Student: The target is a bacterial DUF6883 domain-containing protein: MKLPHADRLEIPKAKVVEYLLSSTHRAGRGKAGFFSAFGFQVSSWEALADALRQQARDNAVTLSEDTPFGTRYVIEGPLAASNGRQLQVRTVWFIDEGGQVPRFVTAYPLKRRMP

The starting binder is a nanobody: EVQLVESGGGLVQPGGSLRLSCAASGRIFSIVETGWFRQAPGQEREFVALITDDGGYTDYSDSAKGRFTISRDNAKNTVYLQMNSLKPEDTGVYFCAARGRDGVDYDYWGQGTQVTVSS

Co-folded model of the target and the binder:
């Protein structure tokens, strides 16, 4: 199953600039270090936003969870950095009840699982 | 609304251990991340550790790494901070906080629990 309405993904600039890429966010520094090591920068935040959209389009939904307010979707798979490297990440999206726009919730690196 | 209640603080000698608990109630399905912060007298509140709602990502401040472990029990809607090898500089009020699905920063805060590390 693919994320519904994947052509309409919404990623608020603030979540990218002020959280995922912010070295000064009080809880986001680890994520910022992770994404910056793969070449993502605040000055070109759209590159990370576009990579997150592409990751969500290219990979199957790993988990969906219905709530009274909508559906949460979890997508695990590679995210392509501009330097050709690939990161294994989890992205989380939410579609409000009755809505047609998947809204970005969060993203973080996946830990390698042992066989 | 989300309510967070911390417990487990107290007085402990240097080198000792404490486990803090943060019980969440209310609209807990909107929580995507829970963290611990601490504040010493005259200081700003500082980040200690975080865990995502699914447990798939954790992070720690430099001062906590190697000594503190954050964990969660989904059945109890509770997040824990296991603090080992405690030092006097760990003294402060420890706050549990949560970030909601639509938040960039932490929107929900507990009242805090005092941790005192002193001989």
């Amino acid at each position: 199953m693919k994320l519904p309405h994947a052509d309409r993904l919404e990623i608020p600039k603030a979540k990218v600039v002020e959280y995922l890429l912010s070295s000064t966010h009080r809880a986001g520094r680890g994520k910022a270090g992770f994404f910056s090591a793969f070449g993502f920068q605040v000055s070109s935040w759209e590159a990370l936003a576009d990579a997150l959209r592409q990751q969500a389009r290219d990979n199957a939904v790993t988990l969906s969870e219905d709530t009274p307010f909508g559906t949460r979707y979890v997508i695990e798979g590679p995210l392509a950095a501009s330097n050709g490297r690939q990161l294994q990440v989890r992205t989380v999206w939410f579609i409000d009840e009755g809505g047609q726009v998947p809204r970005f919730v969060t993203a973080y690196p996946l830990k390698r699982r042992m066989p | 609304e989300v309510q967070l209640v911390e417990s487990g603080g107290g007085l402990v000698q240097p080198g000792g251990s404490l486990r803090l608990s943060c019980a969440a109630s209310g609209r807990i399905f909107s929580i995507v991340e829970t963290g611990w912060f601490r504040q010493a007298p005259g200081q700003e509140r500082e980040f200690v550790a975080l865990i995502t709602d699914d447990g798939g990502y954790t992070d720690y401040s430099d001062s906590a790494k190697g000594r503190f472990t954050i964990s969660r029990d989904n059945a109890k809607n509770t997040v824990y901070l296991q603090m080992n090898s405690l030092k006097p500089e760990d003294t402060g009020v420890y706050f549990c906080a949560a970030r909601g699905r639509d938040g960039v920063d932490y929107d929900y805060w507990g009242q805090g629990t005092q941790v005192t590390v002193s001989s």

Tutor: Every structure here, and every gain, loss or tie, is computed rather than measured.

Student: Would asparagine in place of the binder's Asp53, with serine in place of Val104, be a step backward?

Tutor: Yes, predicted binding worsens. The salt bridge to target Arg72 disappears, as does valine's packing against target Ala14, Lys15 and Glu18. Either loss could be responsible.

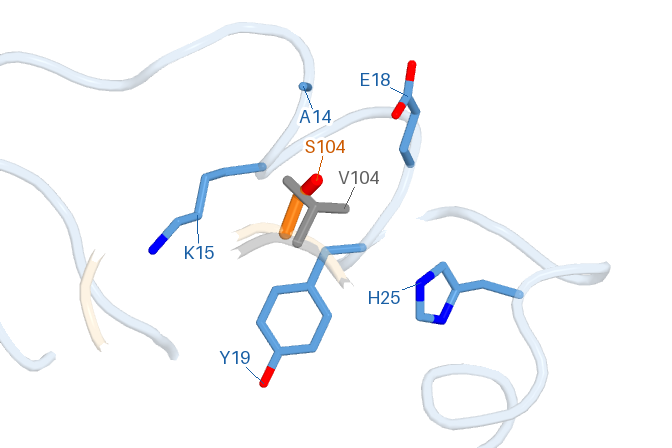
Serine in place of Val104, with the old side chain gray, the new one orange, and target residues including Ala14, Lys15 and Glu18 blue. In every panel, a dashed line is a polar contact in that particular model; a bond that most other predictions lack is treated as absent in the text.

Student: Should glutamate in place of Asp53 and leucine in place of Asp54 go into affinity maturation?

Tutor: They are optional; predicted binding seems unaffected, and neither is kept. Glutamate preserves the bridge to target Arg72. Leucine trades polar bonds with target Arg90 and Tyr108 for packing against Val74, which may compensate.

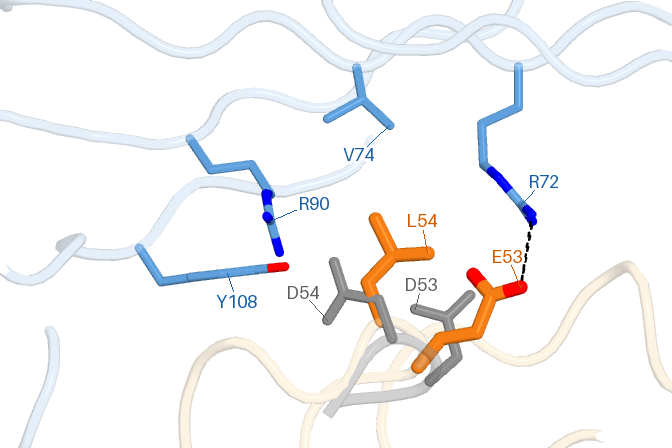
Glutamate in place of Asp53 and leucine in place of Asp54, with target Arg72, Val74 and Arg90.

Student: What verdict would you give leucine in place of Thr52 and tryptophan in place of Arg101?

Tutor: Very unfavourable; predicted binding drops sharply. Leucine still meets target Tyr108, while tryptophan keeps target Phe94 but exchanges Val105 for Arg103. Either larger shape might fit poorly.

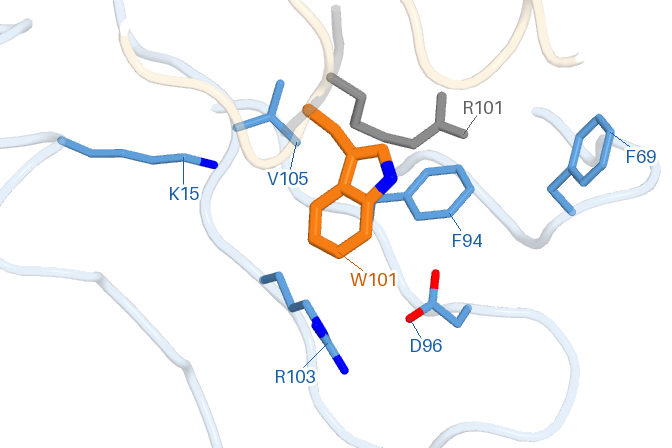
Tryptophan in place of Arg101, with target Phe94, Arg103 and Val105.

Student: Do lysine in place of Arg27 and glutamine in place of Tyr57 hurt binding?

Tutor: Yes, badly, in the prediction. Arg27 lay against target Phe69, and Tyr57 against target Lys31, Tyr108 and Pro109. This candidate cannot be placed reliably, so its contacts are unknown.

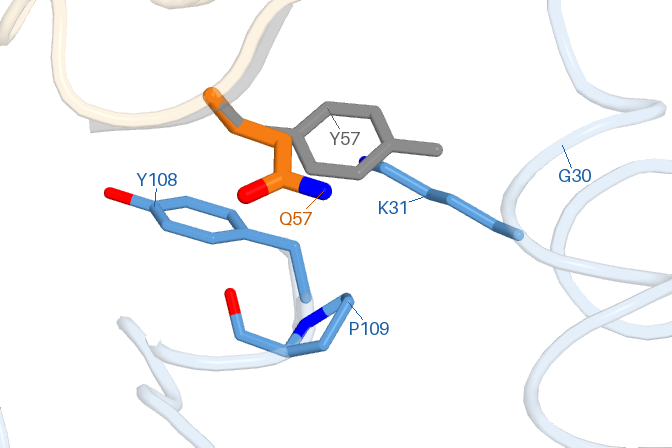
Glutamine in place of Tyr57, overlaid on the earlier pose, with target Lys31, Tyr108 and Pro109.

Student: Does serine in place of Arg101 tighten or loosen the modelled complex?

Tutor: It loosens it. Serine removes a positive charge near target Arg103 and hydrogen-bonds to that residue, but loses target Phe94. The packing of arginine's long chain apparently matters more.

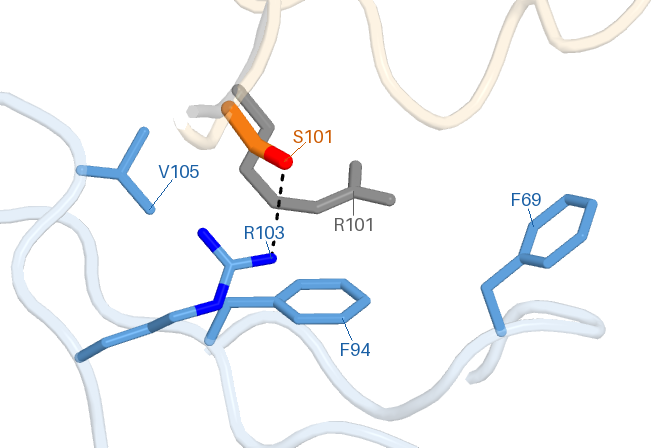
Serine in place of Arg101, with target Phe94 and Arg103.

Student: If the best design so far acquires threonine in place of Ile28 and isoleucine in place of Arg99, which way does binding move?

Tutor: Upward, the predictions say, and both are kept. Position 28 has no lasting contact either way. Isoleucine loses a hydrogen bond to target Tyr19 but still rests against it, and plausibly relieves repulsion from target Lys31. Binder Val32, Gly103 and Val104 also gain contacts.

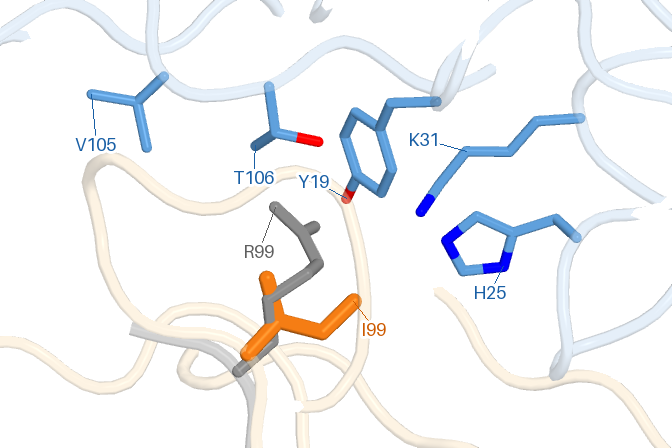
Isoleucine in place of Arg99, with target Tyr19 and Lys31.

Student: Would glutamine in place of Leu50 be a step backward?

Tutor: No, a predicted step forward, and it stays. Leucine grazed target Ala27, and glutamine grazes both that and Lys31. Binder Glu33 takes over from Ile99 in packing against target Tyr19. These shifts don't clearly explain the gain.

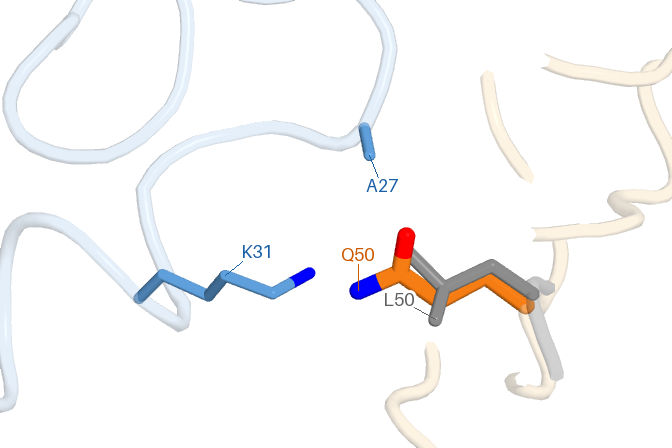
Glutamine in place of Leu50, with target Ala27 and Lys31.

Student: Should glycine in place of Asp59 and phenylalanine in place of Tyr106 go into maturation?

Tutor: No; they seem to undermine predicted binding. The ring shifts from target His25 and Arg26 to Ala27, losing a backbone hydrogen bond. Glycine gives up only faint contacts, though its flexibility could also matter.

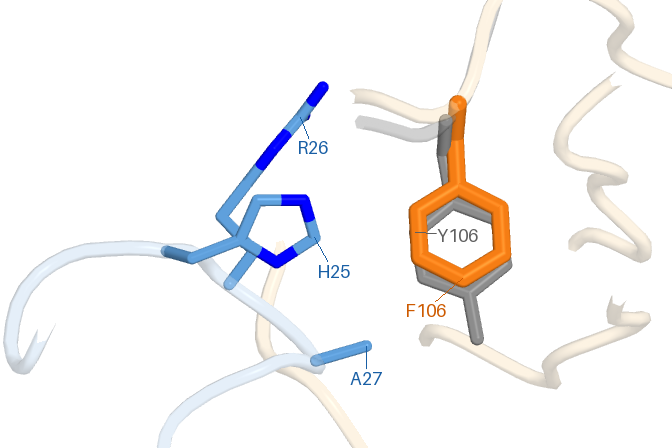
Phenylalanine in place of Tyr106, with target His25, Arg26 and Ala27.

Student: What is your verdict on aspartate in place of Thr52 and arginine in place of Tyr57?

Tutor: Very unfavourable; computed binding plunges, and no dependable pose emerges. Both original residues leaned on target Tyr108, a surface that may suit charged groups poorly.

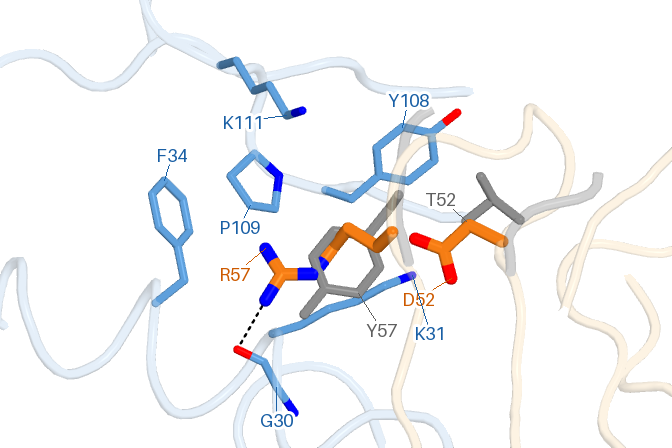
Aspartate in place of Thr52 and arginine in place of Tyr57, with target Lys31 and Tyr108.

Student: Do isoleucine in place of Glu33 and valine in place of Tyr57 hurt?

Tutor: Yes, predicted binding suffers greatly, and the pose is uncertain. Isoleucine cannot reproduce glutamate's hydrogen bond to target Tyr19 or salt bridge to Lys31, and valine lacks tyrosine's reach.

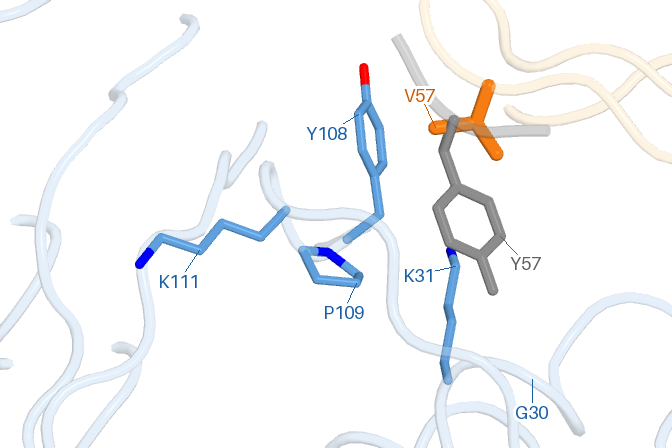
Valine in place of Tyr57, with target Lys31, Tyr108 and Pro109.

Student: Do arginine in place of Ile99 and serine in place of Gly103 tighten or loosen the modelled complex?

Tutor: They loosen it greatly. Arginine puts positive charge near target Lys15 and Lys31, while serine loses glycine's backbone hydrogen bond to that same Lys15. Both could contribute.

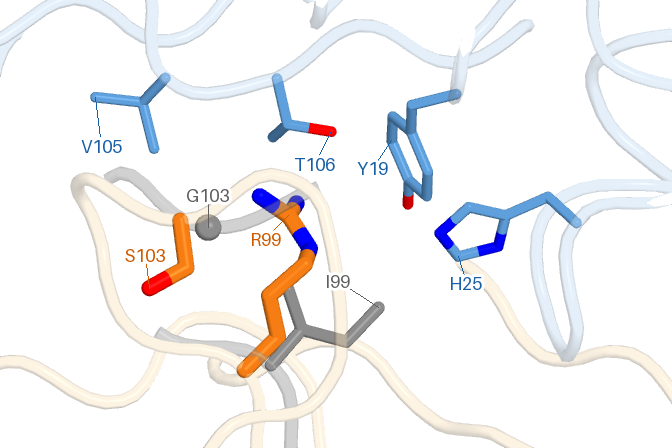
Arginine in place of Ile99 and serine in place of Gly103, with target Tyr19 and His25.

Student: If the best design so far acquires threonine in place of Phe29, where does binding go?

Tutor: Probably nowhere; the prediction stays flat, and phenylalanine remains. Its ring rests on target Phe69, whereas threonine only brushes Thr67 and Phe69, so that packing looks dispensable.

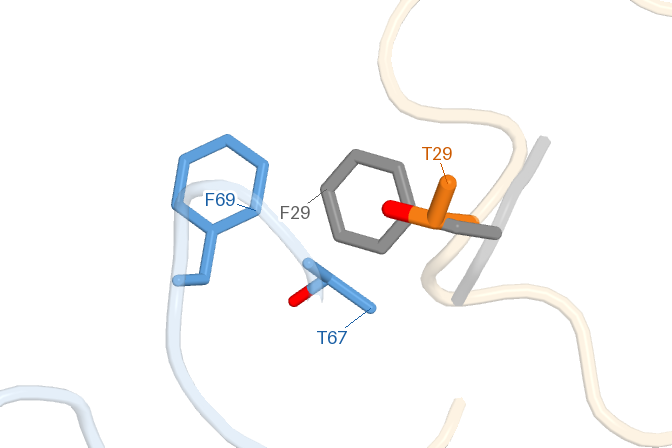
Threonine in place of Phe29, with target Thr67 and Phe69.

Student: Would serine in place of Gly56 and phenylalanine in place of Tyr57 be a step backward?

Tutor: Yes, a large one in predicted binding, despite serine's new hydrogen bonds to target Arg90 and Tyr108. Phenylalanine holds target Tyr108 and Pro109 but loses Lys31. Tyrosine's hydroxyl or glycine's backbone freedom may be important.

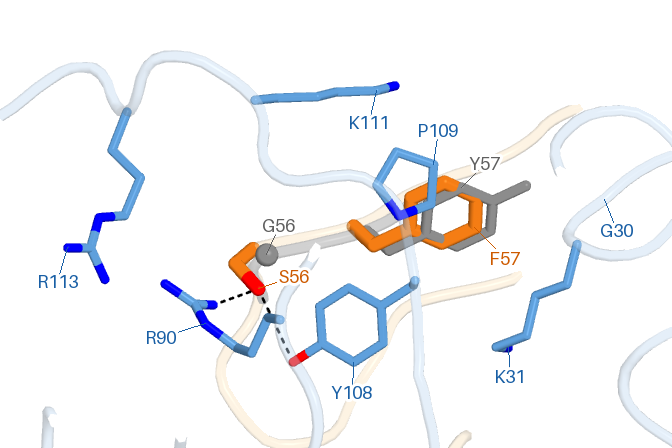
Serine in place of Gly56 and phenylalanine in place of Tyr57, with target Lys31, Arg90 and Tyr108.

Student: Should alanine in place of Asp53 and leucine in place of Tyr106 go into maturation?

Tutor: No; they are predicted to undermine binding severely. Alanine cannot pair with target Arg72, and leucine leaves target His25 and Arg26 for Ala27. Both losses echo earlier setbacks, though neither is isolated.

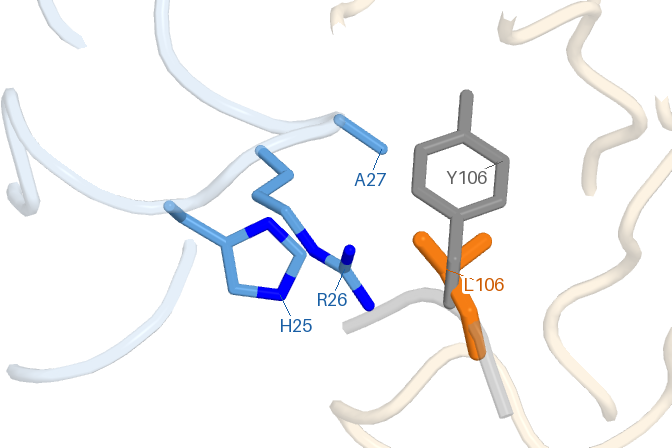
Leucine in place of Tyr106, with target His25, Arg26 and Ala27.

Student: How would you judge lysine in place of Asp54 and leucine in place of Gly103?

Tutor: Unfavourably; computed binding goes down. Leucine retains the backbone bond to target Lys15. Lysine swaps target Arg90 and Tyr108 for a salt bridge with Glu65, but sits near target Arg72, which may repel it.

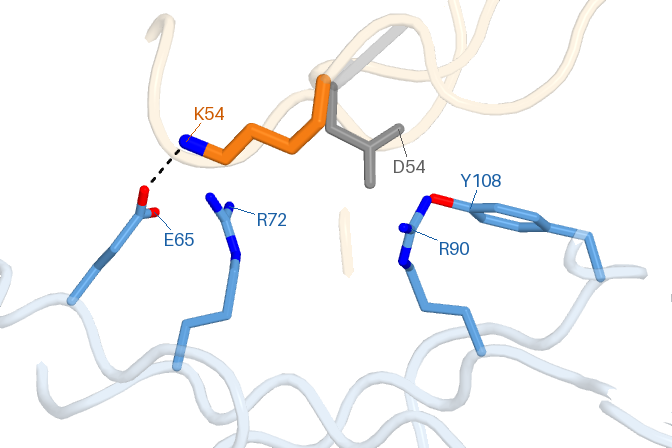
Lysine in place of Asp54, with target Glu65, Arg72 and Arg90.

Student: Do histidine in place of Tyr57 and asparagine in place of Asp102 hurt?

Tutor: Yes, they hurt predicted binding. Histidine loses contact with target Lys31, and asparagine reduces the salt bridge with target Arg103 to a hydrogen bond. The blame could lie with either mutation.

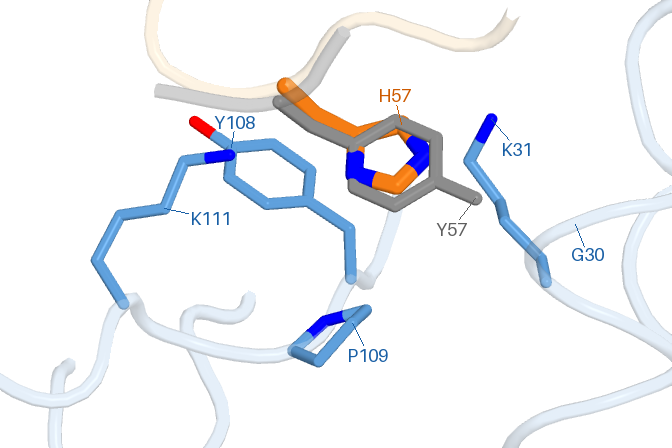
Histidine in place of Tyr57, with target Lys31, Tyr108 and Pro109.

Student: Do threonine in place of Phe29 and asparagine in place of Asp59 tighten or loosen the modelled complex?

Tutor: They tighten it, and both carry forward. Position 29 moves from target Phe69 to Thr67. Threonine alone was neutral, which points to asparagine or the combination. The contacts don't show why, since asparagine skims target Ala27 and Gly30 just as aspartate did.

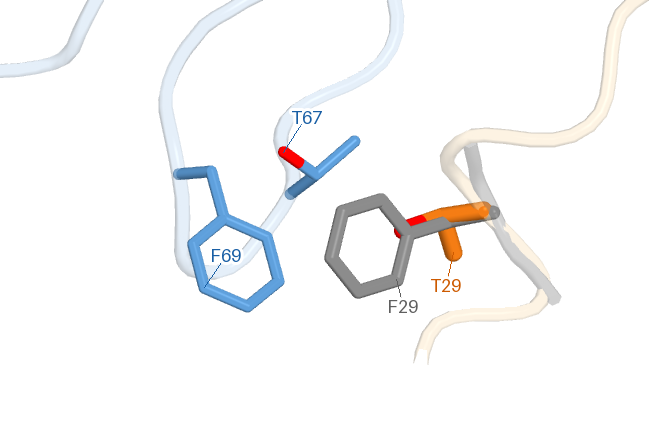
Threonine in place of Phe29, with target Thr67 and Phe69.

Student: If the best design so far acquires proline in place of Arg101, which way does binding move?

Tutor: Steeply downward, by prediction. Packing against target Phe94 and Val105 vanishes, along with the backbone hydrogen bond to target Lys15. Proline is short and rigid, and may distort the loop.

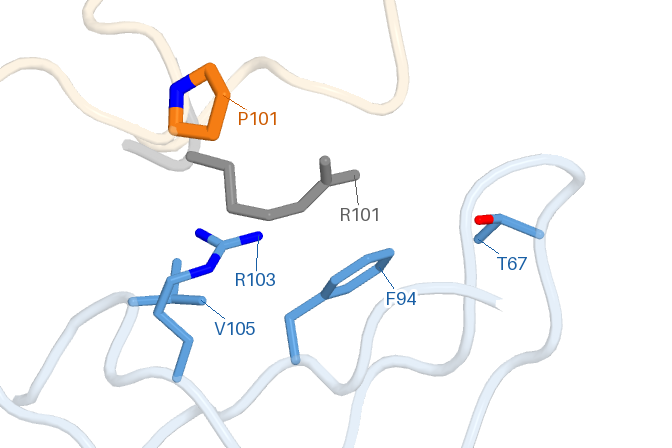
Proline in place of Arg101, with target Phe94 and Val105.

Student: Would leucine in place of Gly103, by itself, be a step backward?

Tutor: No, the prediction is more like standing still, so glycine stays. The backbone bond to target Lys15 survives. This suggests that lysine at binder position 54 drove the earlier paired loss.

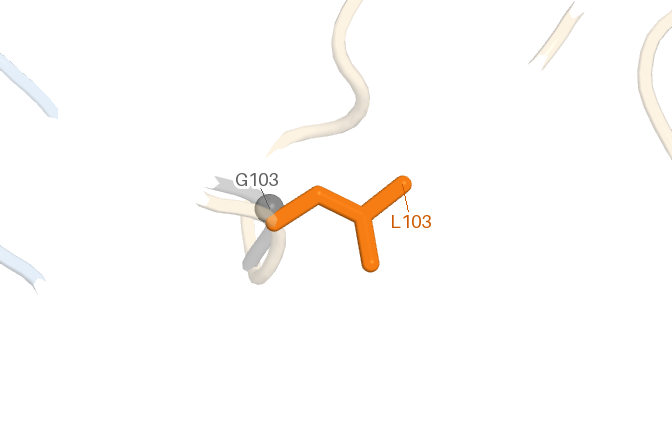
Leucine in place of the binder's Gly103.

Student: Which candidate is best overall?

Tutor: The one carrying Thr28, Thr29, Gln50, Asn59 and Ile99. It has a confidently modelled interface and is predicted to bind far better than the start: EVQLVESGGGLVQPGGSLRLSCAASGRTTSIVETGWFRQAPGQEREFVAQITDDGGYTNYSDSAKGRFTISRDNAKNTVYLQMNSLKPEDTGVYFCAAIGRDGVDYDYWGQGTQVTVSS

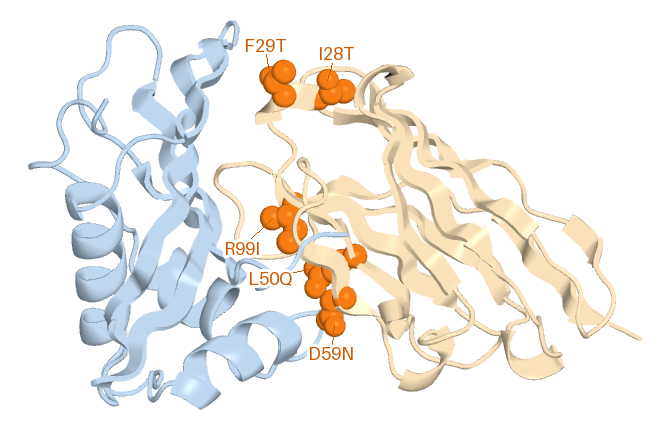
The final complex, with the target pale blue, the binder pale orange and mutated side chains as orange spheres.

Student: What does this target want from a binder?

Tutor: The predictions favor acidic side chains facing its positive charges: binder Glu33, Asp53, Asp102 and Asp105 pair with target Lys31, Arg72, Arg103 and Arg26, respectively. Binder Asp54 pairs with target Arg90, though leucine is tolerated there alongside glutamate at 53.

For packing, they favor binder Tyr57 against target Lys31, Tyr108 and Pro109, and the long binder Arg101 across target Phe94 and Val105. Binder Val104 covers the target helix around Lys15, while binder Tyr106 holds target His25 and Arg26. Uncharged residues appear preferable at binder positions 59 and 99, as does glutamine at 50.

They argue against serine or proline at binder position 101 and, less certainly because those mutations came in pairs, against replacing either tyrosine, neutralising 53, or putting positive charge at 54 or 99.